Engineer: The target is the MTTase N-terminal domain-containing protein from a Gemmatimonadota bacterium: MRPDVMRDVAVVQYEFEAVGAPDGPHIALVTLGCDKNTVDSERILASSVGHGARVSSDVRRADVLIVNTCGFIQDAKEQSIETILDACDLKARGQLSAVVAVGCLVQRYKTELEHEIPEVDFLHGID

The starting nanobody, numbered sequentially along its chain, is: EVQLVESGGGLVQAGGSLRLSCVASGISDEKLMPAWYRQPPGNERDWVATILKKKPKYADSVKGRFTVSRDNAKNTLYLQMNSLEPEDTATYYCWDLINEIWGQGTLVTVSS

Computed backbone of the complex, before any changes:
């Protein structure tokens, strides 16, 4: 059910083939929500590739998952939280080394997220 | 609309126990991510406890004394508070991050 909600409700900017270093650490980047998040995701992608990472939308093969969250649209907020929780489950199983959350949901509720989902390795707002 | 209503607060002697409830209403298909916070008199609101996927987390000040639990069938979050100390005196609030709402709070007073 959760993957269907992710696919059916929130705007994931795009699925894309991996870019960057073929042998670099694999970062999956998932973008949820609004046009501003699209721009921020492009910056994250460029910075990650510039530091030697391989970046894709394929969570299944990633070492690190970055979730670019949305705090404005109700369904995208729900999907952002579910994506983070699912990522933390993958980390607990040893399939991911790290979970990173960024974006406007994090900007607004960093303290609450730190307490309520402490399994997230890094929380950054947009500013 | 989603509403959170806390109950179970009151006056209790140090060493006593209380059980707080937070009932969520107005929810049909929405998910909840509720947590307990508290605001001691004259102080800022502090996080107390959260339960996600049956995994509880607690602030250091309440570990071993408080137990958070959830009844999904009733959309209710509970906080069992044991071995209460005067420093636990506060208004206790339920918070849901998904819907970005606070309850109105329930006052707990722990007397010496």
């Amino acid at each position: 059910m959760r993957p269907d909600v992710m696919r059916d409700v929130a705007v994931v900017q795009y699925e894309f083939e991996a870019v960057g270093a073929p042998d670099g650490p694999h970062i999956a980047l998932v973008t949820l929500g609004c046009d501003k998040n699209t721009v921020d995701s492009e910056r994250i992608l460029a910075s990650s590739v510039g530091h030697g990472a391989r970046v894709s939308s394929d969570v299944r093969r990633a070492d690190v998952l970055i979730v670019n969250t949305c705090g404005f649209i109700q369904d995208a907020k729900e999907q952002s939280i579910e994506t983070i929780l699912d990522a933390c489950d993958l980390k607990a199983r040893g399939q991911l080394s790290a979970v990173v959350a960024v974006g406007c949901l994090v900007q607004r509720y960093k303290t609450e997220l730190e307490h309520e989902i402490p399994e997230v390795d890094f929380l950054h707002g947009i500013d | 609309e989603v509403q959170l209503v806390e109950s179970g607060g009151g006056l209790v002697q140090a060493g006593g126990s209380l059980r707080l409830s937070c009932v969520a209403s107005g929810i049909s298909d929405e998910k909840l991510m509720p947590a307990w916070y508290r605001q001691p008199p004259g102080n800022e609101r502090d996080w107390v406890a959260t339960i996600l996927k049956k995994k509880p987390k607690y602030a250091d000040s309440v570990k071993g004394r408080f137990t958070v639990s959830r009844d999904n069938a009733k959309n209710t979050l509970y906080l069992q508070m044991n071995s209460l100390e005067p420093e636990d005196t506060a208004t206790y609030y339920c918070w849901d991050l998904i819907n970005e709402i606070w309850g109105q709070g329930t006052l707990v007073t722990v007397s010496s």

Analyst: All structures and binding effects here are computed predictions, untested by experiment.

Engineer: The binder's Glu100, in CDR3, forms salt bridges with target Lys77 and Arg108 and hydrogen-bonds to Tyr109. What does E100D do?

Analyst: The variant is inferior by the score and has no reliable pose. Aspartate keeps the charge but is one carbon shorter, so reach may matter in this design.

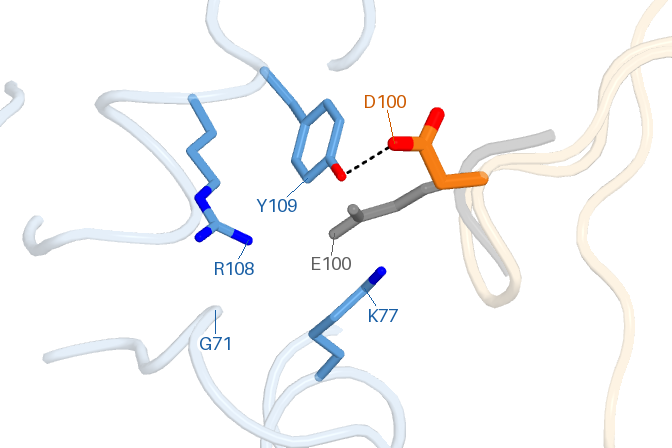
E100D near target Lys77, Arg108 and Tyr109, with the old side chain gray, the new one orange and target residues blue. Throughout, dashed lines are the polar contacts of just the one model drawn; some don't hold up in repeat predictions, and the text doesn't count them.

Engineer: And T50V/L97E? Our Thr50, in CDR2, rests on target Glu116, and our Leu97, in CDR3, on Ile81 and Leu113.

Analyst: By the score it is far inferior, and its placement is uncertain. A charge in a hydrophobic patch could be costly, as could losing the threonine hydroxyl, but the two effects cannot be separated.

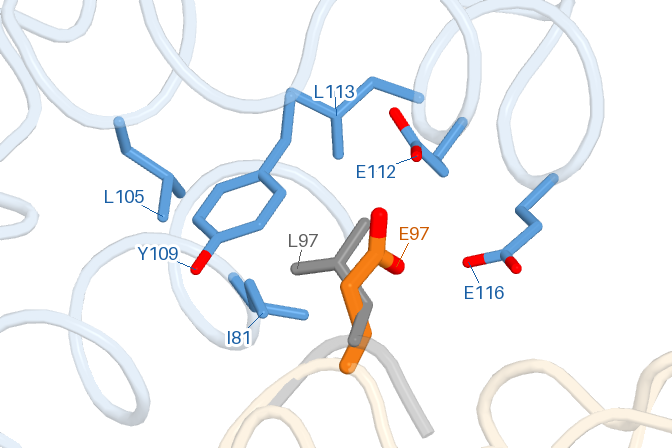
L97E with target Ile81, Tyr109 and Leu113.

Engineer: What about E30K/K53R? Our Glu30, in CDR1, has no stable contact, while our Lys53, in CDR2, pairs with target Asp89.

Analyst: This variant is far superior by the score and becomes the working design. Arg53 forms salt bridges with target Glu82, Asp86 and Asp89 and lies against Leu85, while Lys30 only grazes Glu78. Our Trp95 loses its hydrogen bond to target Glu116. Arginine's broad charged group probably suits this acidic helix, though the charge reversal at 30 may also contribute.

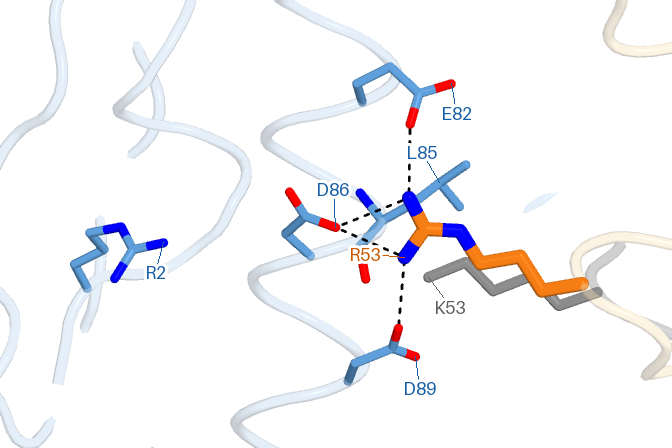
K53R with target Glu82, Leu85, Asp86 and Asp89.

Engineer: In K55E/I98E, our Lys55 starts out brushing target Asp89. Our Ile98 packs against Glu78 and Ile81, with a backbone hydrogen bond to Lys77. How does it fare?

Analyst: It comes out far inferior by the score. Glu55 has no lasting contact, and Glu98 keeps the packing but sits near target Glu78 and Glu82. Our Asn99 also loses its hydrogen bond to target Gln74. Repulsion from the acidic surface is plausible, and either mutation could contribute.

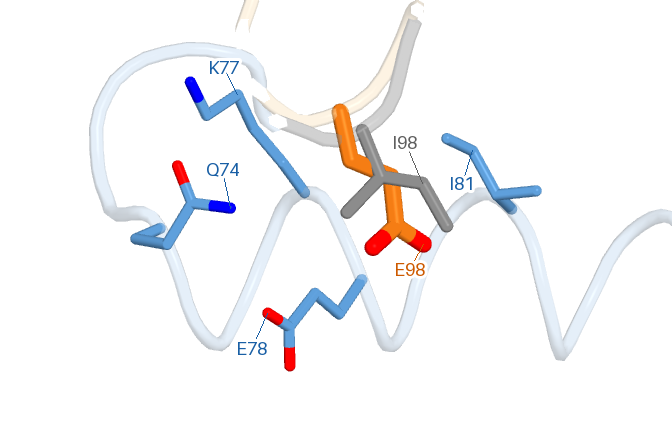
I98E with target Gln74, Lys77, Glu78 and Ile81.

Engineer: What if E100Y replaces our glutamate beside target Lys77, Arg108 and Tyr109?

Analyst: The score rates that far inferior. Tyr100 packs against target Tyr109 but makes neither the salt bridges nor the hydrogen bond. A bulky neutral ring seems poorly matched to this positively charged spot.

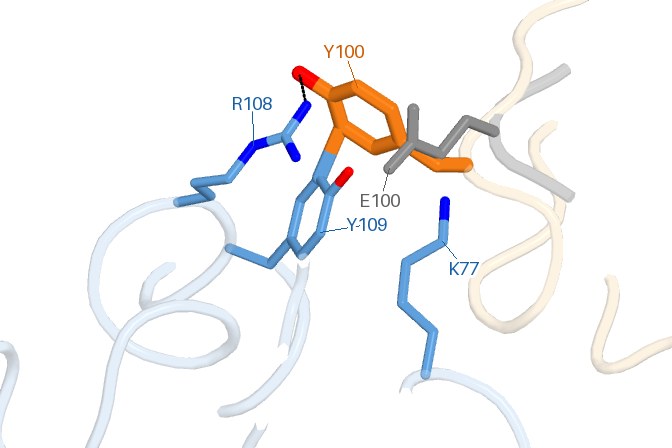
E100Y with target Lys77, Arg108 and Tyr109.

Engineer: Our Arg53 touches target Leu85 and the three nearby acids. What happens with R53G?

Analyst: It is far inferior by the score, with no dependable pose. Glycine offers neither charge nor side-chain packing, and it may also loosen the loop.

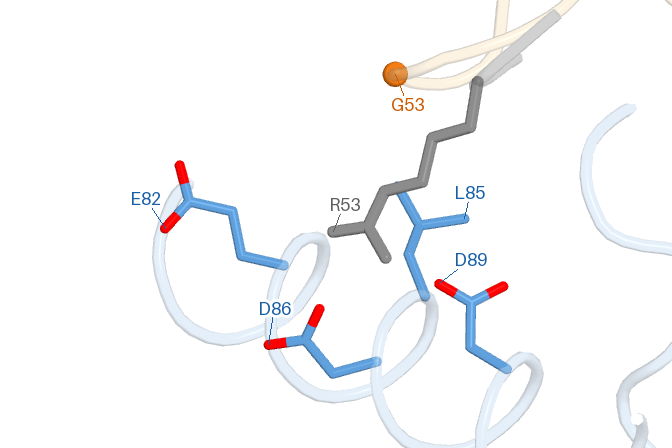
R53G with target Glu82, Leu85, Asp86 and Asp89.

Engineer: How about T50D/K57R? Our Thr50 sits on target Glu116, and our Lys57 lies against Pro118 and pairs with Glu119.

Analyst: By the score, this pair is far inferior, and the complex is not modeled with confidence. Asp50 would put one acid beside another, a likely penalty, but Arg57 cannot be judged separately.

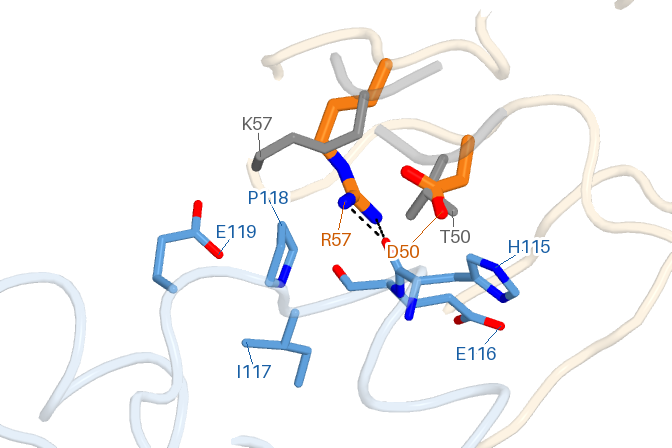
T50D/K57R with target Glu116, Pro118 and Glu119.

Engineer: Our Leu52, in CDR2, only skims target Leu85, Glu116 and Ile117. What does L52H bring?

Analyst: A variant that is superior by the score, so it becomes the working design. His52 packs against target Glu116 and hydrogen-bonds to its backbone. Near the helix end, where backbone carbonyls tend to be exposed, a polar ring can probably make a bond that leucine's side chain cannot.

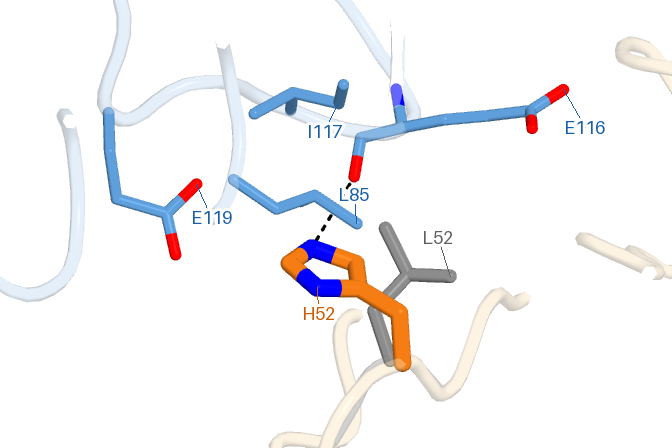
L52H with target Leu85, Glu116 and Ile117.

Engineer: And if H52K replaces that histidine against target Glu116?

Analyst: That is inferior by the score. Lys52 gains a salt bridge with target Glu119 and touches Leu85, Glu116 and Ile117, but the backbone hydrogen bond is gone. A well-placed bond may be worth more here than a flexible charge pair.

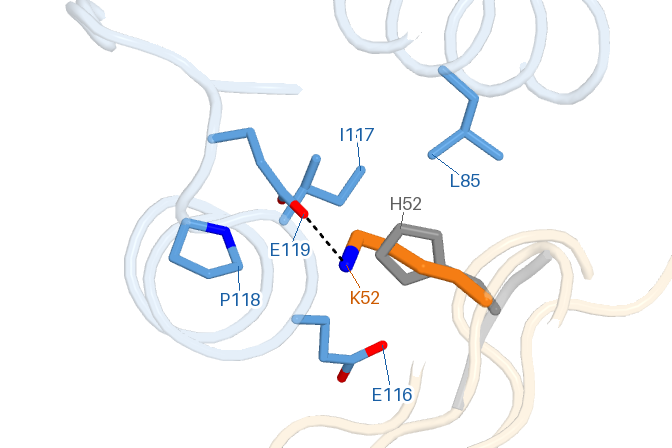
H52K with target Leu85, Glu116, Ile117 and Glu119.

Engineer: Our Leu97 now nestles against target Ile81, Tyr109 and Leu113. Does L97I matter?

Analyst: The two are about level by the score, so leucine stays. Ile97 keeps Tyr109 and Leu113 but loses Ile81, suggesting that the patch tolerates some variation in hydrophobic shape.

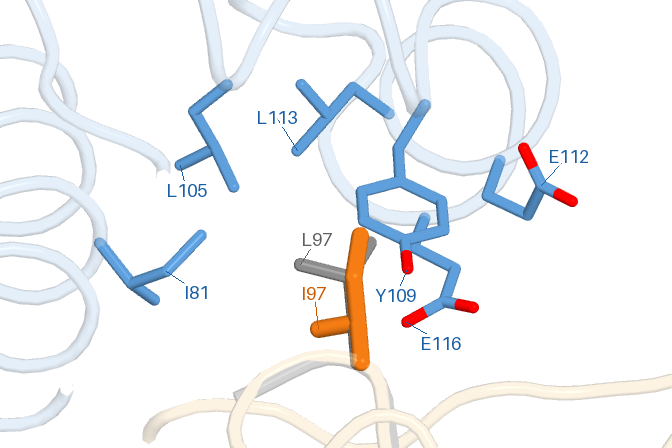
L97I with target Ile81, Tyr109 and Leu113.

Engineer: What about T50N, where our threonine packs against target Glu116?

Analyst: The score ranks it superior, and it becomes the working design. Asn50 keeps the packing and adds a hydrogen bond to the Glu116 backbone, although our Met33 loses contact with target Ile117. The compact amide seems to reach the backbone without crowding it.

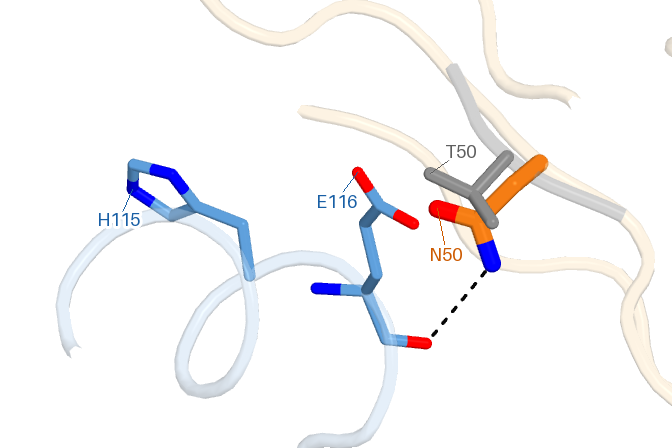
T50N with target His115 and Glu116.

Engineer: I98V trims our side chain lying on target Glu78 and Ile81. What follows?

Analyst: It is essentially unchanged by the score, and we keep isoleucine. Val98 retains both contacts and makes a backbone hydrogen bond to target Lys77, while our Lys31 loses one to Glu78. The extra carbon apparently adds little.

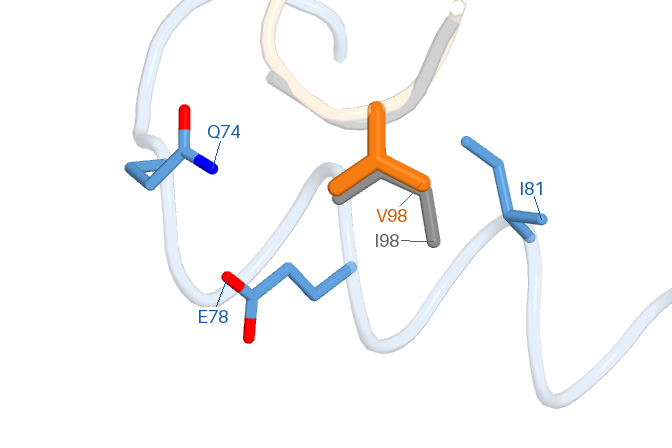
I98V with target Gln74, Glu78 and Ile81.

Engineer: Our Asn50 packs against target Glu116 and bonds to its backbone. How does N50K compare?

Analyst: It proves far inferior by the score. Lys50 keeps both interactions, so the contacts do not explain the drop. A long, charged side chain may be hard to accommodate here.

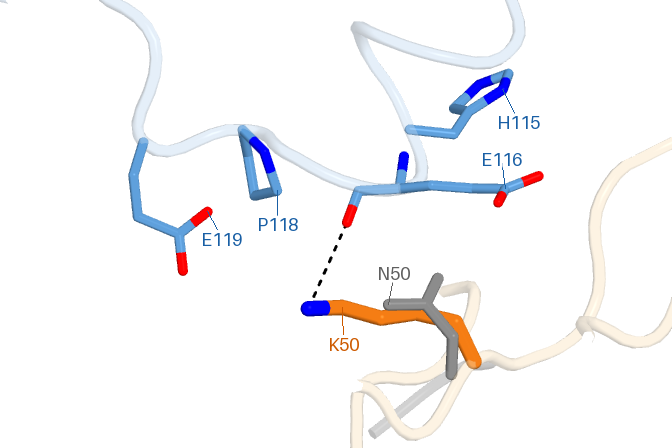
N50K with target His115, Glu116, Pro118 and Glu119.

Engineer: And R53I, at the arginine that spans target Glu82, Leu85, Asp86 and Asp89?

Analyst: By the score it is inferior. Ile53 still packs against Leu85, but the three salt bridges vanish. Our Lys55 also loses the one it has formed with target Asp89, though our Lys31 gains one with Glu82. Packing alone seems unable to replace the charge.

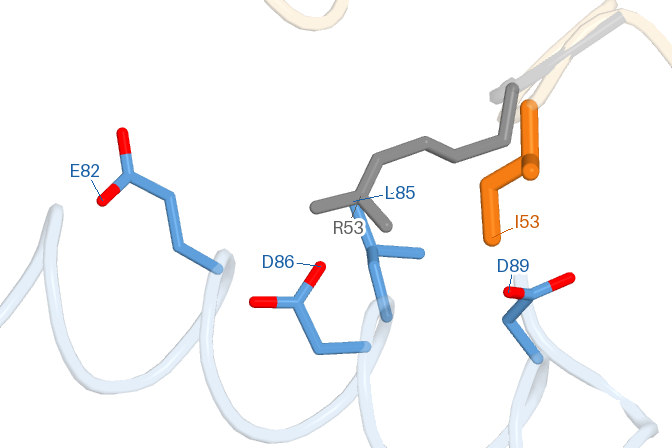
R53I with target Glu82, Leu85, Asp86 and Asp89.

Engineer: What does N50H do in place of our asparagine on target Glu116?

Analyst: The result is far inferior by the score. His50 preserves the packing and backbone bond, while our Lys57 slips off target Pro118. The contacts say little about so large a drop, but both histidine and lysine are bigger than asparagine, which hints at limited room.

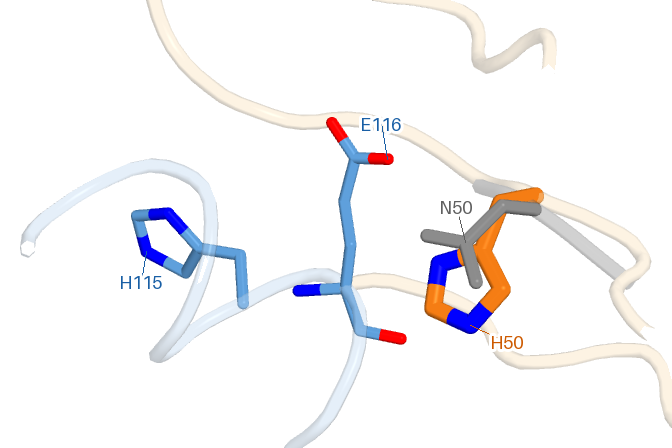
N50H with target His115 and Glu116.

Engineer: Our Glu100 still pairs with target Lys77 and Arg108 and bonds to Tyr109. How does E100D fare in the present working design?

Analyst: This time it is roughly equal by the score, and glutamate stays. Asp100 keeps the hydrogen bond and packing with Tyr109 but forms neither salt bridge. Those bridges therefore seem dispensable here, perhaps because the revised CDR2 anchors the binder better. The same mutation can fare differently in different backgrounds.

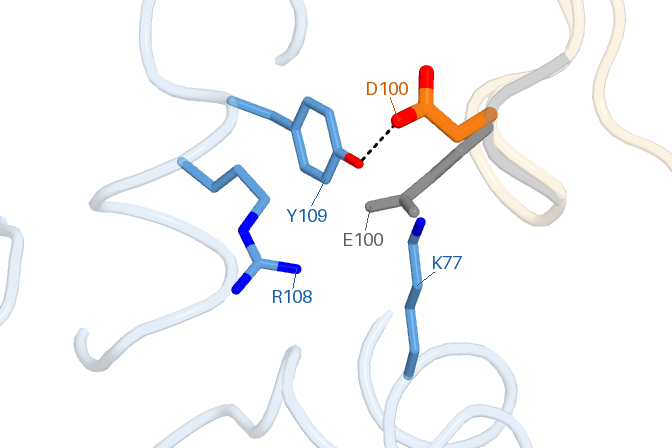
E100D with target Lys77, Arg108 and Tyr109.

Engineer: Which design is best overall?

Analyst: The one carrying E30K/T50N/L52H/K53R, which is far superior to the start by the score and has a confidently predicted interface: EVQLVESGGGLVQAGGSLRLSCVASGISDKKLMPAWYRQPPGNERDWVANIHRKKPKYADSVKGRFTVSRDNAKNTLYLQMNSLEPEDTATYYCWDLINEIWGQGTLVTVSS

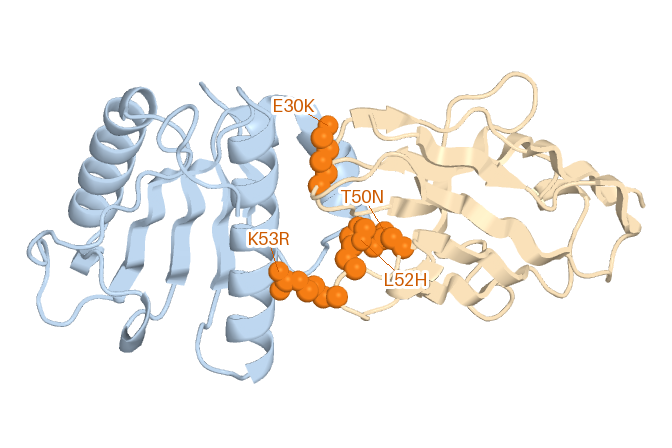
The final complex, with the target pale blue, the binder pale orange and side chains that differ from the start as orange spheres.

Engineer: So what does this target want from a binder?

Analyst: The predictions favor positive charge facing the target's Glu82, Asp86 and Asp89, supplied by Arg53 with Lys55 alongside. At target Glu116 they favor hydrogen-bonding side chains of the proper size: asparagine at binder position 50 and histidine at 52. Nearby, our Tyr37 bonds to Glu116, Trp47 packs against His115, and Lys57 pairs with Glu119.

In CDR3, they favor hydrophobic residues at 97 and 98 over the target's Ile81 and Leu113, with some latitude in shape. Position 100 prefers an acid near target Lys77, Arg108 and Tyr109, and glutamate is the safer choice across backgrounds.

They disfavor lysine or histidine at 50, lysine in place of His52, glycine or isoleucine at 53, and tyrosine at 100. New acids at 50, 55, 97 and 98 also look risky, although each appears only alongside another mutation. An added contact is no guarantee either: the hydrogen bond from our Trp95 to target Glu116 returns in several variants that are inferior by the score.